# Nanobody design against the phosphatase PhoE

The target is the broad specificity phosphatase PhoE from the Terrabacteria group, possibly a single domain of it.

Target sequence: MTKFYFIRHGETDFTLADTKIYKNWGFNMLPLSNKGVEQIKATAKDKRLKSAKIIVTSPYGRAMHSAAIISKELGIDLVVETNLHEWVANIDYNYIPDDEAKENLKEFFKNDGEKSNDPKYNYETANSMKDRVYLVLEKYKNYGEVIIVCHGLLMERFLDVCEVSNGEIVEYILE

Starting nanobody, numbered sequentially rather than by an antibody scheme: QVQLVESGGGLVQPGRSLRLSCAASGYLSRYYRAAWYRQAPGKQRELVASISSSGRTKYADSVKGRFTISRDNGKNTVYLQMNSLKPEDTAVYYCNVARGRYWGQGTQVTVSS

Folding the sequences together gives this model.
Amino acid sequence: MTKFYFIRHGETDFTLADTKIYKNWGFNMLPLSNKGVEQIKATAKDKRLKSAKIIVTSPYGRAMHSAAIISKELGIDLVVETNLHEWVANIDYNYIPDDEAKENLKEFFKNDGEKSNDPKYNYETANSMKDRVYLVLEKYKNYGEVIIVCHGLLMERFLDVCEVSNGEIVEYILE
Amino acid sequence: QVQLVESGGGLVQPGRSLRLSCAASGYLSRYYRAAWYRQAPGKQRELVASISSSGRTKYADSVKGRFTISRDNGKNTVYLQMNSLKPEDTAVYYCNVARGRYWGQGTQVTVSS
């Protein structure tokens, strides 16, 4: 039995999001905003986290930045797990513009996270997100208490909750 | 943690109606999916109906057209309106949120002459 503390990364700094590097290729490398840093500093002091053995984080800049803050506060190691990345708007892992990604997200919600009947939509399903998160949890299921730093939609669909805030902790027990 | 309490079960004659209610101790709006399951003696628990946070519904073929699931997030309550009840609907009915993580204690529905 292992208790997982799922944490949504802090607020992202979007002030440079329209610049050449971050508009497309580097979008998921954006760091936390100053507010995001303060959110995670507060989260890192939550007493539930005191017995955590390890931090497992998404590779995205906002998640790794959050994980580094928590690691500094708690004095524990972190590891990166690619399978904790956020929902992808297409399963080819190609970058697509934000307006197209938003359309794919609308179709995702319209279908309750299931595959669309319209073949032009190739977004990641809710089950795909659940499967890849479960693979990560299985690797760490013998650690007792583990922090997972990841993303809103991934947490909502794996944990079946809505409206997850930046820096929010949601507990999960894997038996 | 959320606690779920079902009510509205009972003994009824075939063709009659019952309305089941499930009161949630936490904010129901927090949970994407709510559902009713049932379990007859000697059988596996089966999905009867589910409803998403946006109001989309799904029904088992055996109850489609007779049962209606709804949710009222403001009252933290999930409902199952069961019309045209048949003896085969006899079961313990369970409320569920979080895709099996939180279950009520169940309410007995018995349909017999």

None of these binders has been made or assayed, so every structure and binding effect here is a prediction.

## 1. Tyr31Arg and Tyr32Asn

In the binder's CDR1, Tyr31 rests on target Val161, while Tyr32 hydrogen-bonds to target Asp112 and lies against Asp112, Arg157, Asp160 and Cys162. Replacing both makes the variant underperform the starting design in silico. It has no reliable pose. Losing both rings may cost contact surface, but the two effects cannot be separated.

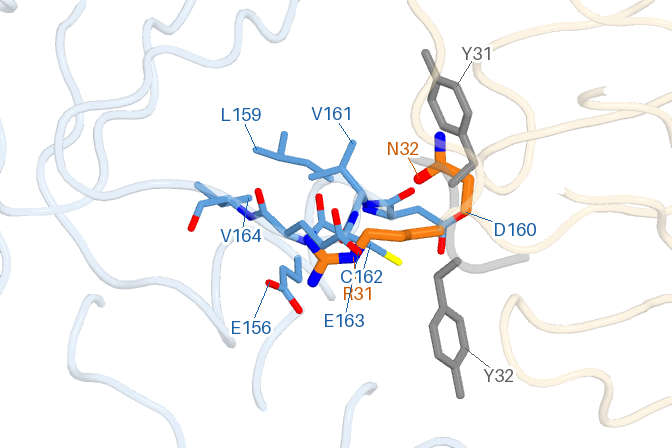
Tyr31Arg and Tyr32Asn overlaid on the earlier pose near target Asp160, Val161 and Cys162, with old side chains gray, new ones orange and target residues blue. Each close-up shows one of several predicted models, with close polar atoms joined by dashes; the text follows the consensus of the predictions, so the two can differ.

## 2. Arg101Asn

Binder Arg101, in CDR3, only grazes target Leu159 and Glu171. With asparagine there, predicted affinity falls. No convincing complex emerges, and such light original contacts do little to explain why.

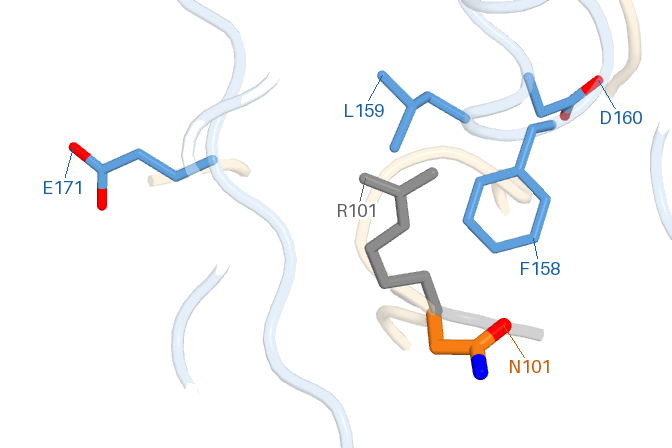
Arg101Asn on the earlier pose, beside target Leu159 and Glu171.

## 3. Tyr32Phe

This mutation keeps the binder's ring but removes the hydroxyl that bonds to target Asp112. The variant comes out behind in the prediction. Its placement is uncertain, suggesting that this largely charged patch needs a polar partner as well as bulk.

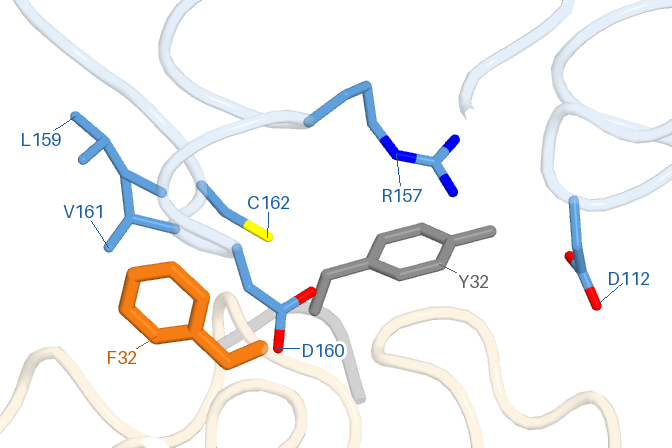
Tyr32Phe on the earlier pose, among target Asp112, Arg157 and Asp160.

## 4. Arg99Gly

Binder Arg99, in CDR3, packs against target Asp160, forming a salt bridge and a backbone hydrogen bond with it, but also sits near the target's positive Lys130 and Arg157. The glycine variant is superior by the score and becomes the running best. Gly99 retains only the backbone bond. Relief from charge repulsion probably outweighs the lost salt bridge, and glycine's flexibility may help the loop settle.

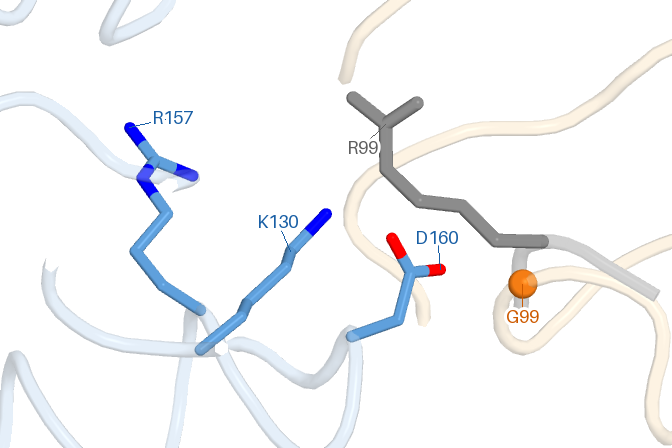
Arg99Gly with target Lys130, Arg157 and Asp160.

## 5. Arg30Lys

Binder Arg30, in CDR1, leans on target Val161, forms a salt bridge with Glu168, and bonds to the Cys162 backbone through both main chain and side chain. Predicted affinity falls sharply with lysine. The variant cannot be placed with confidence. Since the charge is preserved, arginine's reach or broader hydrogen bonding may matter in this background.

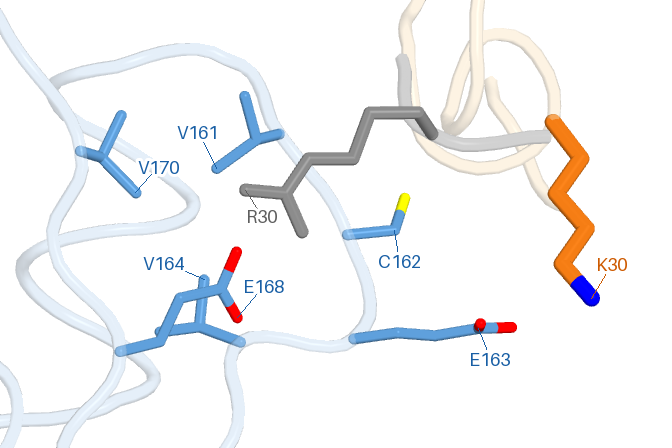
Arg30Lys on the earlier pose, near target Val161, Cys162 and Glu168.

## 6. Arg56Leu

In the running best, CDR2's Arg56 bonds to the backbone of target Asn111, packs against Asn111 and Asp112, and pairs with Glu114. Leucine is far inferior by the score. No dependable pose remains, plausibly because a hydrocarbon side chain offers this acidic loop neither charge nor hydrogen bonds.

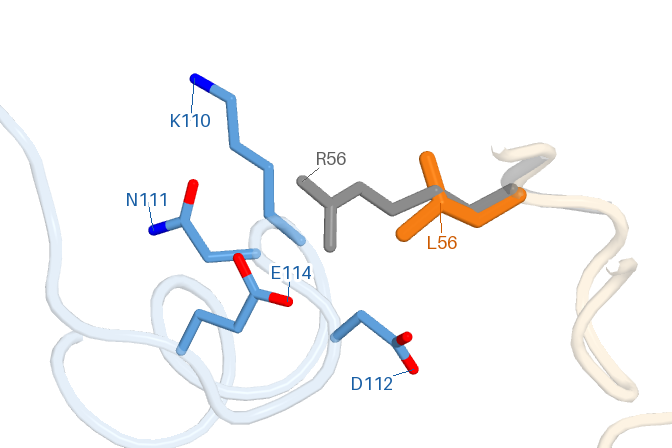
Arg56Leu on the earlier pose, by target Asn111, Asp112 and Glu114.

## 7. Arg30Tyr and Ser52Val

Binder Arg30 engages target Val161, Cys162 and Glu168, whereas Ser52 in CDR2 just brushes Asp112. The double mutant underperforms badly in silico. Its binding mode is unresolved. Tyrosine cannot form the Glu168 salt bridge, a likely cost, though valine's share is unknown.

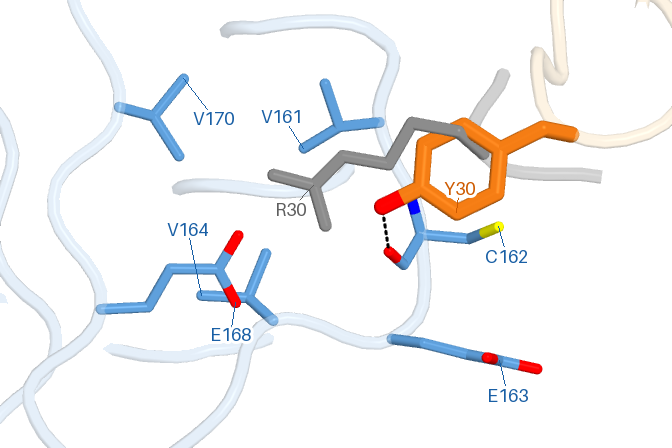
Arg30Tyr with target Val161, Cys162 and Glu168.

## 8. Tyr32Asp

Binder Tyr32 keeps its earlier contacts in the running best and also shares a backbone hydrogen bond with target Asp160. Aspartate comes out far behind in the prediction. The pose is unreliable, as might be expected when a negative charge is put near both Asp112 and Asp160.

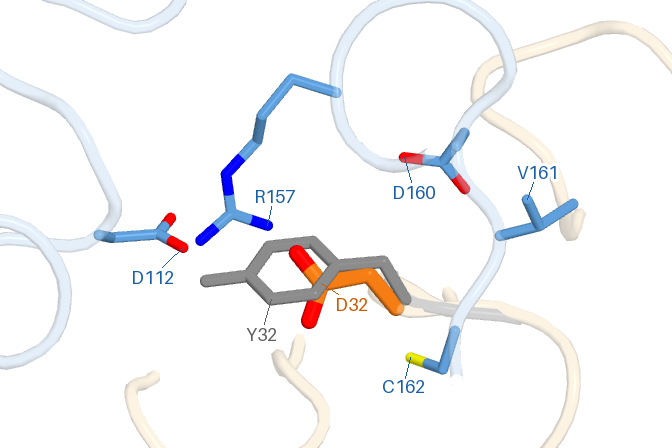
Tyr32Asp on the earlier pose, facing target Asp112, Arg157 and Asp160.

## 9. Arg30Gln and Ser52Gly

These mutations replace the binder arginine that pairs with target Glu168 and the serine that skims Asp112. Predicted affinity falls steeply. No trustworthy complex is found. Glutamine can hydrogen-bond but lacks the charge, which may be the problem, although glycine could also loosen CDR2.

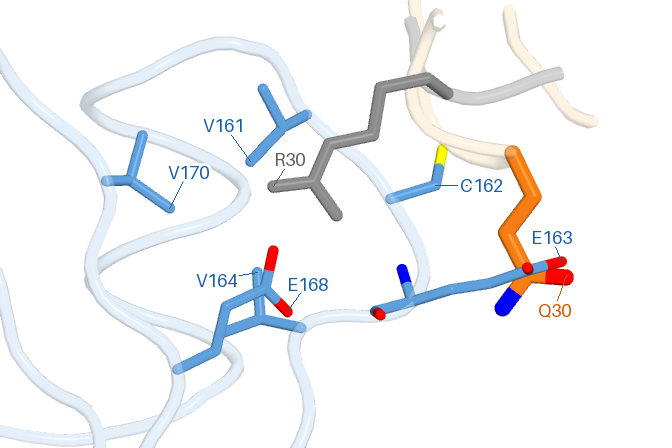
Arg30Gln on the earlier pose, next to target Cys162 and Glu168.

## 10. Tyr32Asn

Asparagine now appears alone, replacing the binder tyrosine that spans target Asp112, Arg157, Asp160 and Cys162. By the score, the variant is much inferior. It has no settled pose. Polarity alone seems insufficient, probably because asparagine is too short to cover this patch.

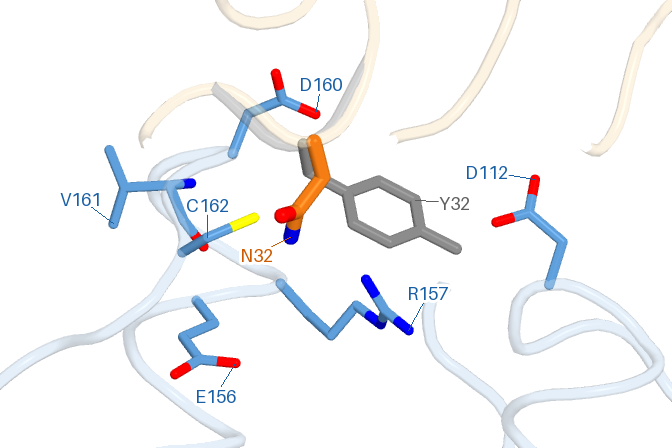
Tyr32Asn on the earlier pose, amid target Asp112, Asp160 and Cys162.

## 11. Arg101Leu

In the running best, binder Arg101 bonds to the backbone of target Leu159 and lies against Tyr172. The leucine variant underperforms by a wide margin in silico. Its position on the target is doubtful. Together with the asparagine result, this suggests a need for a long hydrogen-bond donor.

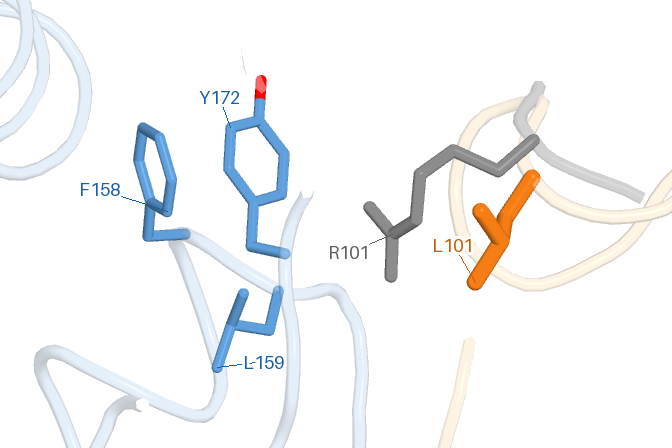
Arg101Leu on the earlier pose, near target Leu159 and Tyr172.

## 12. Lys58His

Binder Lys58, in CDR2, forms a salt bridge with target Glu114. Histidine puts the variant well behind in the prediction. No firm pose results, and a shorter, mostly neutral side chain probably cannot sustain that pairing.

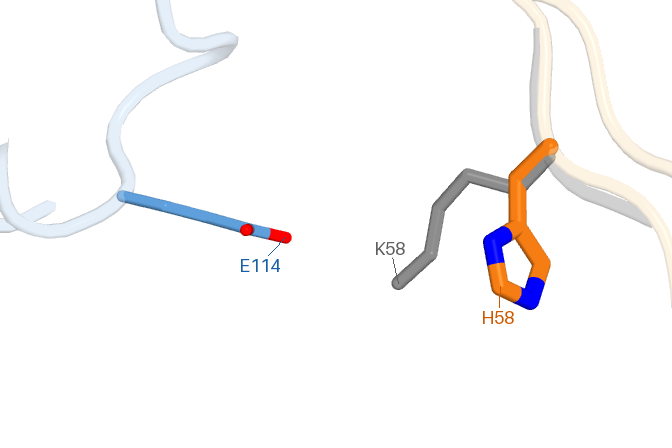
Lys58His on the earlier pose, opposite target Glu114.

## 13. Tyr32Ile and Arg33Asn

Both CDR1 residues engage target Asp112, Tyr32 by a hydrogen bond and Arg33 by a salt bridge, and both make backbone bonds to Asp160. With the pair mutated, predicted affinity falls heavily. The complex is poorly defined. Removing two partners of Asp112 together is a plausible cause, but neither mutation is isolated.

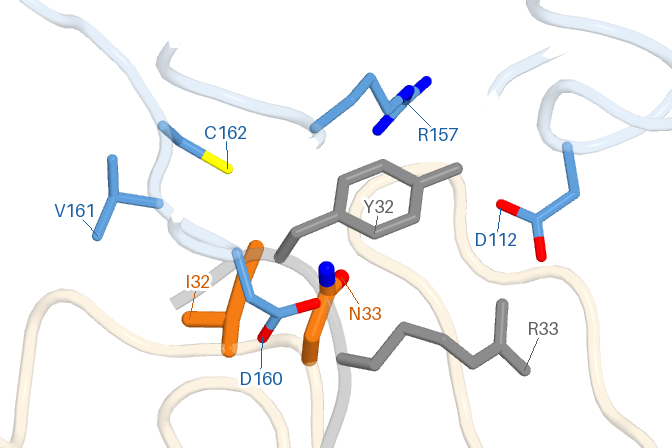
Tyr32Ile and Arg33Asn on the earlier pose, by target Asp112 and Asp160.

## 14. Ser52Ile

Binder Ser52 makes only glancing contact with target Asp112. The isoleucine variant outperforms the running best in silico and takes its place. Ile52 packs against Asp112, so its bulk probably fills a gap. This also hints that the Arg30 mutations drove the losses in variants 7 and 9, although valine and glycine are never tried alone.

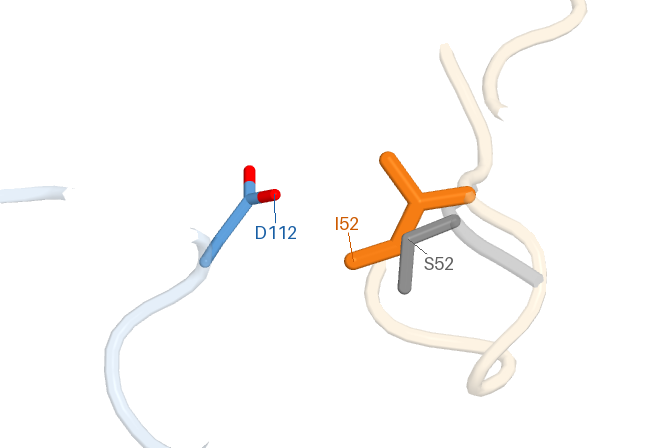
Ser52Ile beside target Asp112.

## 15. Tyr31Trp and Tyr32Arg

Binder Tyr31 rests on target Val161. Tyr32 now hydrogen-bonds to Arg157 as well as Asp112, and keeps its packing and its backbone bond to Asp160. Predicted affinity rises, and both mutations carry forward.

Trp31 stays on Val161. Arg32 forms salt bridges with Asp112 and Asp160, packs against Glu156, Arg157, Asp160 and Cys162, and preserves the backbone bond. There are apparent costs: Arg32 lies near the like charge of target Arg157, and binder Arg33 loses its salt bridge to Asp112. Arginine shares tyrosine's reach and ability to donate hydrogen bonds, a combination missing from the other replacements at 32. The gain could still come from either mutation or both.

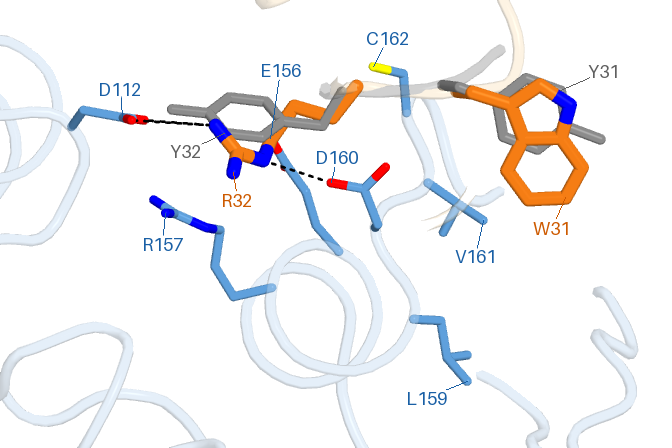
Tyr31Trp and Tyr32Arg with target Asp112, Arg157, Asp160 and Val161.

## 16. Ser54Asp

Binder Ser54, in CDR2, has no persistent contact with the target. Aspartate comes out ahead in the prediction and joins the running best. Asp54 has no lasting target contact either, so the contacts leave this gain unexplained.

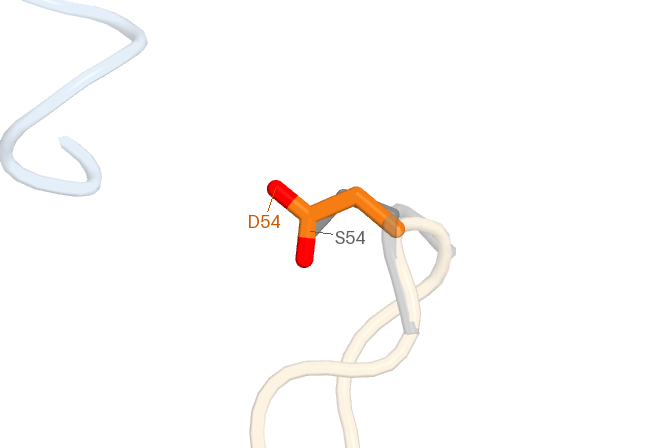
Ser54Asp, with no target residue close enough to draw.

## 17. Arg30Lys

Lysine again replaces binder Arg30, which still contacts target Val161, Cys162 and Glu168. Predicted affinity is essentially unchanged, and the running best keeps arginine. Lys30 reproduces the packing, both hydrogen bonds and the salt bridge. The contrast with variant 5 suggests that the intervening mutations steady the interface enough to tolerate either positive residue.

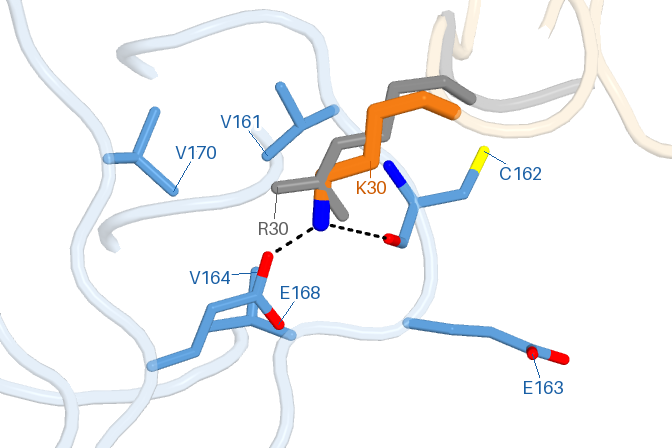
Arg30Lys among target Val161, Cys162 and Glu168.

## The best design

Variant 16 is the best overall, carrying Tyr31Trp, Tyr32Arg, Ser52Ile, Ser54Asp and Arg99Gly. It is far superior to the starting design by the score, and its interface is predicted with confidence.

Final sequence: QVQLVESGGGLVQPGRSLRLSCAASGYLSRWRRAAWYRQAPGKQRELVASIISDGRTKYADSVKGRFTISRDNGKNTVYLQMNSLKPEDTAVYYCNVAGGRYWGQGTQVTVSS

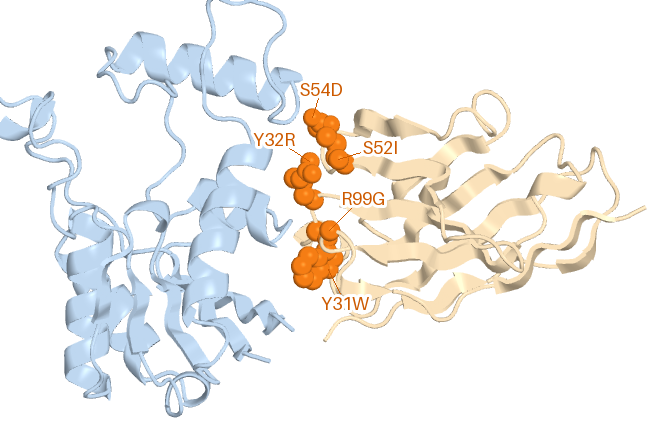
The whole final complex, with the target pale blue, the binder pale orange and side chains that differ from the start as orange spheres.

## What this target wants from a binder

The predictions favor long, positive side chains facing the target's acidic loops, supported by backbone hydrogen bonds. Target Asp160 is the hub, bonding to the main chain of binder residues 32, 33, 98 and 99. Binder position 32 needs a long donor, with arginine bridging Asp112 and Asp160 in the best design. Position 30 needs a positive residue for Glu168 and the Cys162 backbone, arginine being the more dependable, while an aromatic at 31 covers Val161.

On the flanks, the predictions favor keeping binder Lys58 for target Glu114, Arg56 for the loop backbone (finally at Phe109 and Lys110), and Arg101 for Leu159 and Tyr172. Isoleucine at 52 and aspartate at 54 help in silico, though neither is among the final complex's main contacts.

The predictions disfavor short, acidic or purely hydrophobic residues at 32, and neutral replacements at 30, 56, 58 and 101. Positive charge does not suit every site: at 99, near target Lys130 and Arg157, glycine is favored over arginine.